Biochemist: The starting design is a nanobody against a response regulatory domain-containing protein from Bacteroidota. How does it sit?

Target: MNVSNQYPTNVLIAEDDDEDYLIFSLAIEELSFKVILSRAENGDILFKLLDEKNPDIVFLDLLMPCKDGRQCLREIRSNRKYDSIPIIVYTSLSDLQNIEFCYREGSNLYAIKPHTLLELKTILEKIFSIDWKKVLYFPPRSMFVLNPQ

Starting nanobody: EVQLVESGGGLVQPGGSLRLSCAASGFTLSERFMSWVRQAPGKGLEWVATIIGTVGSRYYVDSVKGRFTISRDNAKKSLYLQMNSLRAEDTAVYYCARIEGFYFFSGQIYGIDHRGQGTLVTVSS

Backbone model:
Amino acid sequence: MNVSNQYPTNVLIAEDDDEDYLIFSLAIEELSFKVILSRAENGDILFKLLDEKNPDIVFLDLLMPCKDGRQCLREIRSNRKYDSIPIIVYTSLSDLQNIEFCYREGSNLYAIKPHTLLELKTILEKIFSIDWKKVLYFPPRSMFVLNPQ
Amino acid sequence: EVQLVESGGGLVQPGGSLRLSCAASGFTLSERFMSWVRQAPGKGLEWVATIIGTVGSRYYVDSVKGRFTISRDNAKKSLYLQMNSLRAEDTAVYYCARIEGFYFFSGQIYGIDHRGQGTLVTVSS
């Protein structure tokens, strides 16, 4: 992993589960580059923080109360002021229906929540191998779902 | 069989407008990344605009932003490019293309898997 002294990456995660957020935050802290992490516990907070934080990247759990993640994805991609923000789906849902929905609706990558912190670190390293501050990548369908390998 | 057929090109004066159409068949239009690209005389292909998703997120090269609008009618299986405030440098053959990926900020397109024969737009006095 290349170590970077770049200015901090502003990460916003939409996640209502405290344990999943904690595990995510631990994996973020173990990365070799600077991150400022913000959390939205529901869809209403997500849209407030999108405006307030102007994030470089959004991680979106599809499983949220009150305005689920699929609806949030559509709303983000229907609003031109958020067109440049990469959206990484980060969810326990692994069924083809949700994967195809998220691909079709313009999320940039789909990450299925792994079982271990090490696997999560590997997934995050793959995601951040792309410099999302400079690049907005829309992969082909075959590259859309990330494998922890 | 996948087919893309462009129409609507022609001769127009600077400042004028044209609407290009692309009839698509053999696939579901809203499930693919669809783009307009153009080729000016003696030049390579230039990305113009892309539409993705059911709600139609839209991305444009800077030189056409605010003047061109990409749109889609899923019932008619058609892709459109509304071109306003046309300039001489917009003169090109315009192609409707199905693509596999792109890097928005650089305007680089990867994986044009189908495109039509093109429709000529000439902007001249």
């Amino acid at each position: 992993m290349n170590v970077s002294n770049q200015y901090p990456t502003n990460v916003l995660i939409a996640e209502d589960d405290d344990e999943d957020y904690l595990i995510f935050s631990l994996a973020i802290e173990e990365l070799s580059f600077k991150v400022i992490l913000s959390r939205a516990e529901n869809g209403d907070i997500l849209f407030k923080l999108l405006d307030e934080k102007n994030p470089d990247i959004v991680f979106l759990d599809l499983l949220m109360p009150c305005k689920d993640g699929r609806q949030c994805l559509r709303e983000i991609r229907s609003n031109r002021k958020y067109d440049s923000i990469p959206i990484i789906v980060y969810t326990s849902l692994s069924d083809l229906q949700n994967i195809e929905f998220c691909y079709r609706e313009g999320s940039n990558l789909y990450a299925i929540k792994p079982h271990t912190l090490l696997e999560l670190k590997t997934i995050l390293e793959k995601i951040f191998s792309i410099d999302w501050k400079k690049v907005l990548y829309f992969p082909p369908r075959s590259m859309f779902v990330l494998n922890p390998q | 069989e996948v087919q893309l057929v462009e129409s609507g090109g022609g001769l127009v004066q600077p400042g004028g407008s044209l609407r290009l159409s692309c009839a698509a068949s053999g696939f579901t239009l809203s499930e693919r990344f669809m783009s307009w690209v153009r080729q000016a005389p003696g030049k390579g292909l230039e990305w113009v605009a892309t539409i993705i998703g059911t709600v139609g997120s839209r991305y444009y090269v800077d030189s056409v932003k605010g003047r061109f609008t990409i749109s889609r009618d899923n019932a008619k299986k058609s892709l459109y490019l509304q071109m306003n405030s046309l300039r001489a440098e917009d003169t090109a053959v315009y192609y409707c293309a199905r693509i596999e990926g792109f890097y928005f900020f650089s305007g680089q397109i990867y994986g044009i898997d189908h495109r039509g024969q093109g429709t000529l737009v000439t902007v001249s006095s």

Structural biologist: Its CDR1 and CDR2 loops mainly meet the target's helices, around R77, D83 and Y103 to E105, while CDR3 runs along the target loop from K134 to P140. Numbering is sequential along each chain, with no antibody scheme. Every structure and every effect on binding here is computed, not measured.

Biochemist: In CDR2, R58 lies against the target's R80, two positive charges together. What does R58T do?

Structural biologist: Predicted binding is reduced. The mutant has no reliable pose, so contacts cannot explain why, but removing an apparent repulsion is no guarantee of a gain.

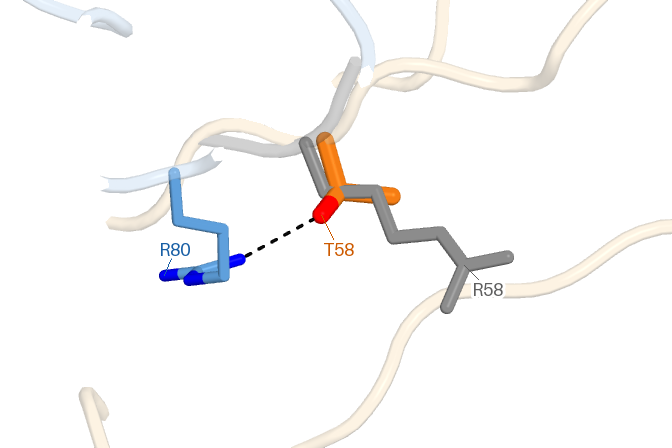
R58T beside target R80, with the old side chain gray, the new one orange and the target's residues blue. Here and below, any dashes link polar atoms that lie close in one sampled model; only those that persist from model to model count as bonds in the text.

Biochemist: The nanobody's own Y103, in CDR3, rests on target V135 and Y137. What about Y103L?

Structural biologist: That mutant is expected to be a stronger binder and becomes the parent, the design that further substitutions build on. Leucine touches the same two residues, so the aromatic ring seems unnecessary, though the contacts don't account for the gain.

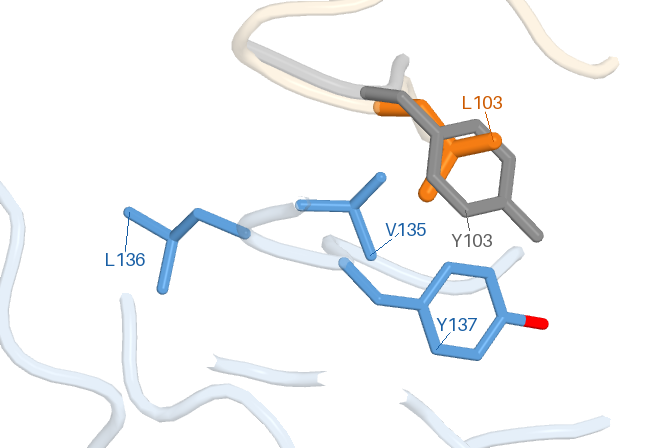
Y103L with target V135, L136 and Y137.

Biochemist: F33 in CDR1 contacts the target's Y103 and F138. How does F33L fare?

Structural biologist: It brings a large predicted loss, and the nanobody can no longer be placed with confidence. Leucine is hydrophobic too, but probably cannot replace a broad, flat ring against two aromatic neighbours.

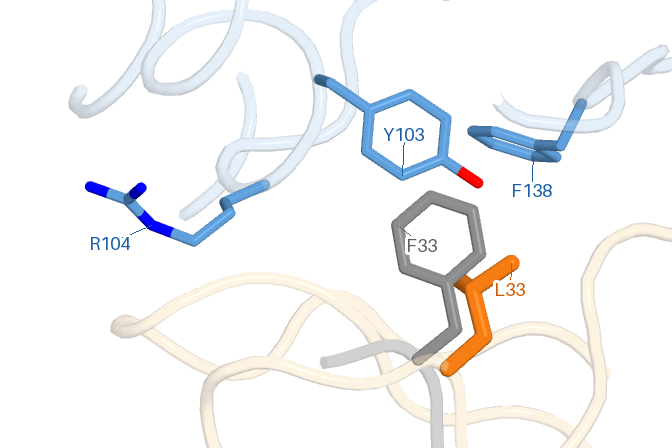
F33L with target Y103, R104 and F138.

Biochemist: G53 in CDR2 forms a backbone-to-backbone hydrogen bond with target R104. And G53L?

Structural biologist: Computed binding goes down sharply, with no dependable pose. Such a close backbone approach may leave no room for leucine, or may need a conformation that glycine adopts more easily.

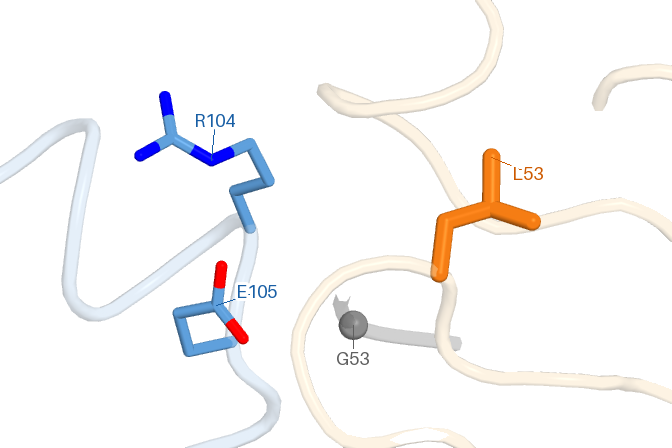
G53L laid onto the parent's pose, with target R104 and E105.

Biochemist: G101 in CDR3 only grazes target F138, P139 and P140. What happens with G101M?

Structural biologist: It is expected to be a weaker binder. Its placement is uncertain, so I can only suggest that the light contact doesn't mean there is a cavity to fill.

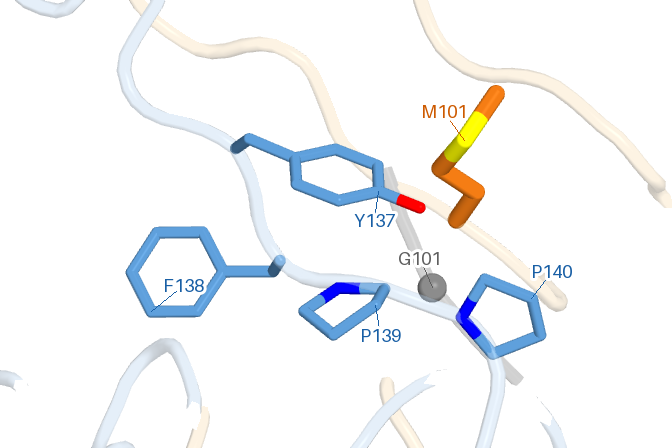
G101M with target Y137, F138, P139 and P140.

Biochemist: The parent's L103 sits on target V135 and Y137. What does L103D give?

Structural biologist: A predicted gain, making this the new parent. Aspartate trades that packing for a hydrogen bond to the backbone of target L136. A short acceptor plausibly suits the loop's exposed backbone better than leucine does.

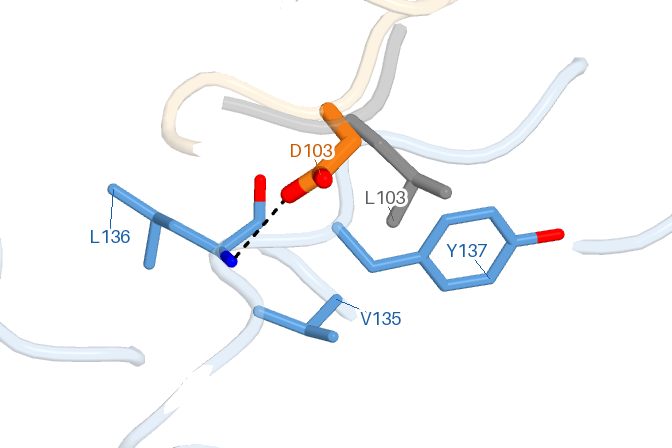
L103D with target V135, L136 and Y137.

Biochemist: Further along CDR3, Y110 leans on target Y137 and P140. How about Y110F?

Structural biologist: Predicted binding is essentially unchanged, and the parent keeps tyrosine. Phenylalanine makes both contacts, which suggests that the hydroxyl adds little.

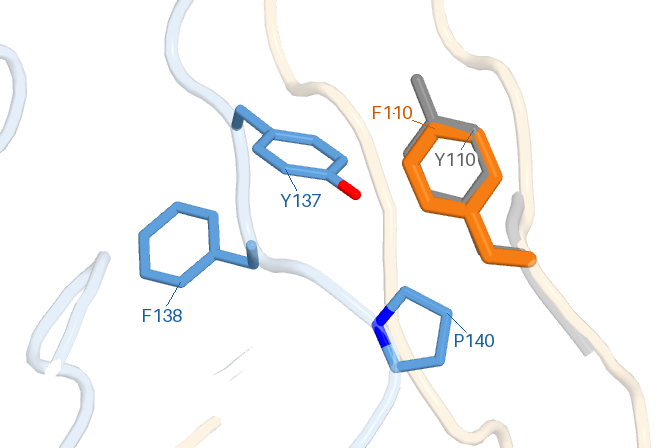
Y110F with target Y137, F138 and P140.

Biochemist: S57 in CDR2 touches target R77 and hydrogen-bonds to its backbone. What does S57E do?

Structural biologist: It is predicted to destabilize the complex. The hydrogen bond disappears and glutamate ends up near target D83, another negative charge. Both changes probably contribute.

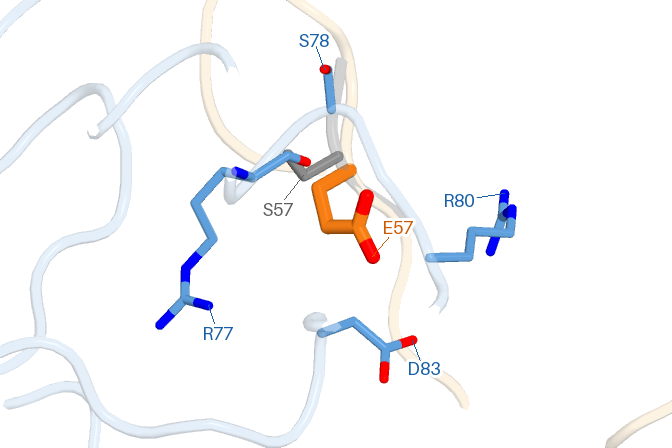
S57E with target R77, S78, R80 and D83.

Biochemist: Back at the nanobody's G101, which brushes target F138 to P140, what about G101Y?

Structural biologist: Predicted binding is greatly reduced. No trustworthy pose emerges, but a bulky ring could push CDR3 away from the target loop.

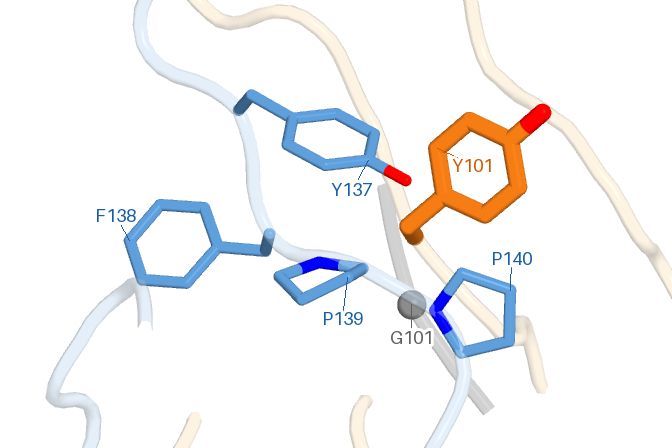
G101Y with target Y137, F138, P139 and P140.

Biochemist: And G101I, at that same glancing contact?

Structural biologist: Another large predicted loss, again without a settled pose. Flexible, aromatic and branched side chains all do worse than glycine, so its small size or backbone freedom likely matters.

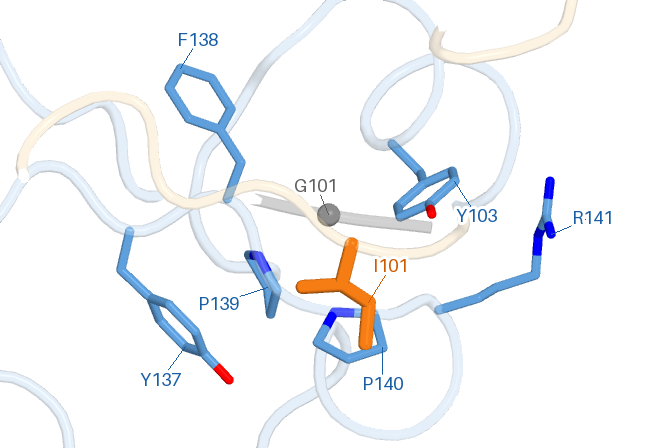
G101I laid onto the parent's pose, with target Y103 and Y137 to R141.

Biochemist: Next door, E100 rests on target P140 and has a backbone hydrogen bond to target Y103. How does E100I compare?

Structural biologist: Computed binding goes down. Isoleucine still meets P140, but the hydrogen bond is gone, perhaps because the branched side chain shifts the local backbone.

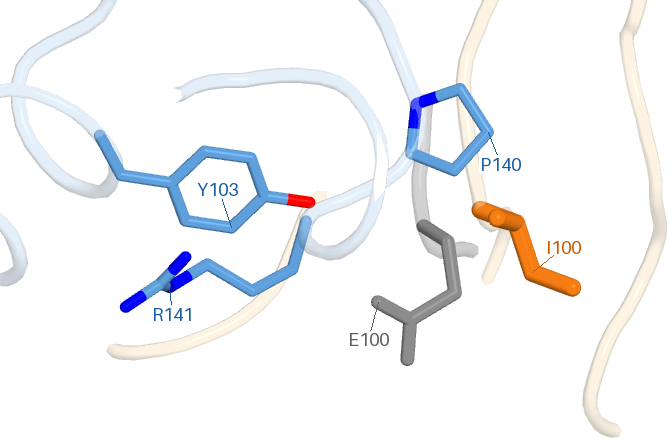
E100I with target Y103, P140 and R141.

Biochemist: Y59 in CDR2 lies against target D83 and F138. What comes of Y59W?

Structural biologist: Computed binding stays about level, so tyrosine remains. Tryptophan keeps both contacts and also reaches target L136, but the extra surface apparently brings no net benefit.

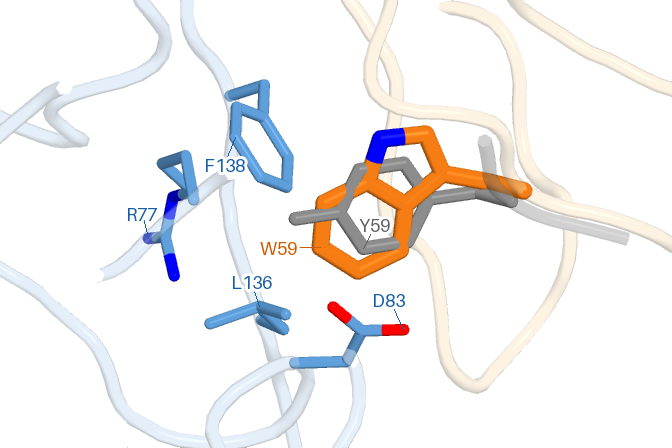
Y59W with target R77, D83, L136 and F138.

Biochemist: F104 in CDR3 presses on target L136, and their backbones share a hydrogen bond. What does F104P do?

Structural biologist: Predicted binding is greatly improved, and this mutant becomes the parent. The backbone bond is lost, but proline touches both L136 and F138. The nanobody's D103 also gains packing against target L136, and its F105 against target S84. Proline restricts the backbone, so it may hold CDR3 in a shape that fits the target loop.

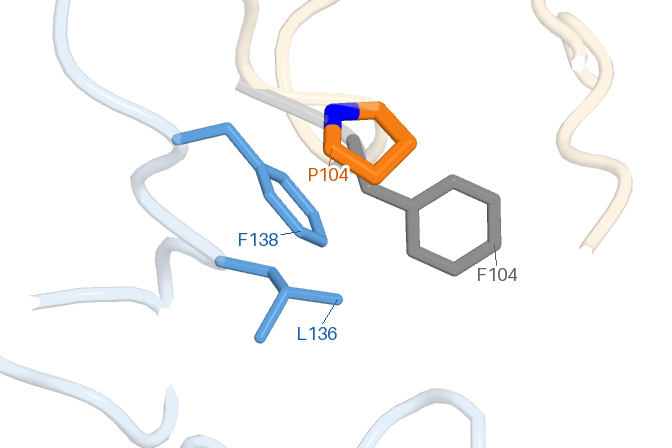
F104P with target L136 and F138.

Biochemist: In this parent, S57 still hydrogen-bonds to the backbone of target R77. How does S57E fare here?

Structural biologist: It is again expected to be a weaker binder. Glutamate lies against target R77 and D83, and the nanobody's F33 gains contact with target F138. The lost bond and the like charge of D83 presumably outweigh that packing.

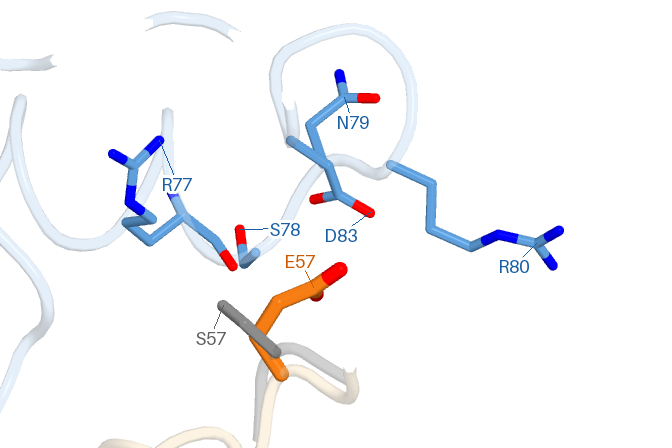
S57E with target R77, S78, N79, R80 and D83.

Biochemist: The parent's D103 now touches target V135 and L136 and bonds to the L136 backbone. What about D103F?

Structural biologist: It is predicted to destabilize the complex substantially. Phenylalanine rests on target V135 and Y137, as tyrosine and leucine do, and its side chain cannot make the hydrogen bond. A large nonpolar ring seems poorly suited here.

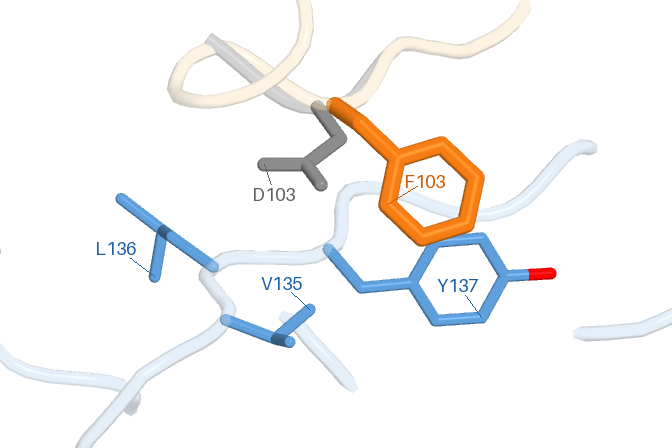
D103F with target V135, L136 and Y137.

Biochemist: In the current parent, Y59 hydrogen-bonds to the backbone of target D83, besides contacting D83 and F138. And Y59F?

Structural biologist: Predicted binding is about the same, and the parent stands. The ring keeps its contacts without the hydrogen bond, while the nanobody's R32 is no longer near the like charge of target R141. Either the hydroxyl matters little or those changes offset each other.

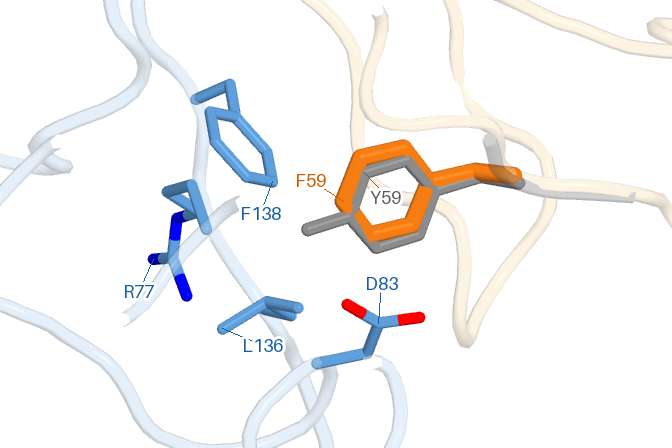
Y59F with target R77, D83, L136 and F138.

Biochemist: What about D103Q, replacing the aspartate that meets target V135 and bonds to L136?

Structural biologist: Computed binding hardly moves, so aspartate stays. Glutamine touches target Y137 instead, the nanobody's F105 loses target S84, and its R32 is again clear of target R141. The L136 bond therefore looks dispensable, and polarity may be what sets aspartate and glutamine apart from the more hydrophobic residues.

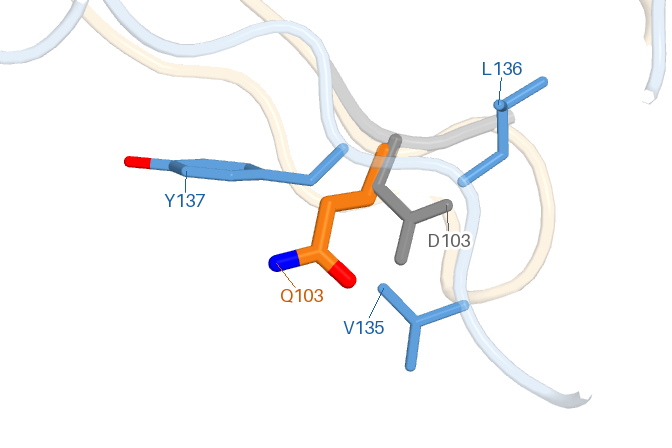
D103Q with target V135, L136 and Y137.

Biochemist: Which design comes out best overall?

Structural biologist: The one carrying Y103D, reached by way of leucine, and F104P. It is expected to be a much stronger binder than the starting design, and its interface is predicted with confidence.

Final nanobody: EVQLVESGGGLVQPGGSLRLSCAASGFTLSERFMSWVRQAPGKGLEWVATIIGTVGSRYYVDSVKGRFTISRDNAKKSLYLQMNSLRAEDTAVYYCARIEGFDPFSGQIYGIDHRGQGTLVTVSS

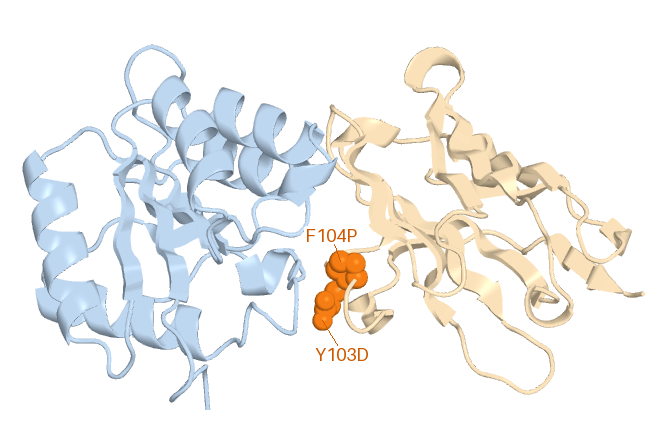
The whole final complex, with the target pale blue, the nanobody pale orange and the side chains that differ from the start as orange spheres.

Biochemist: So what does this target want from a binder?

Structural biologist: The predictions favor a CDR3 that closely follows the target loop from K134 to P140, with glycine at 101, a polar residue such as aspartate or glutamine at 103, and proline at 104. Glutamate is preferred to isoleucine at 100, and either tyrosine or phenylalanine serves at 110. The nanobody's F102 pairs its backbone with target F138, and its F105 covers target S84 and K134 to L136, though no mutant tests either position.

Toward the helices, they favor phenylalanine at nanobody position 33, glycine at 53, serine at 57 and an aromatic ring at 59. They argue against bulk at either glycine, leucine at 33, threonine in place of R58, a negative charge at 57 beside target D83, and a large hydrophobic side chain at the nanobody's position 103.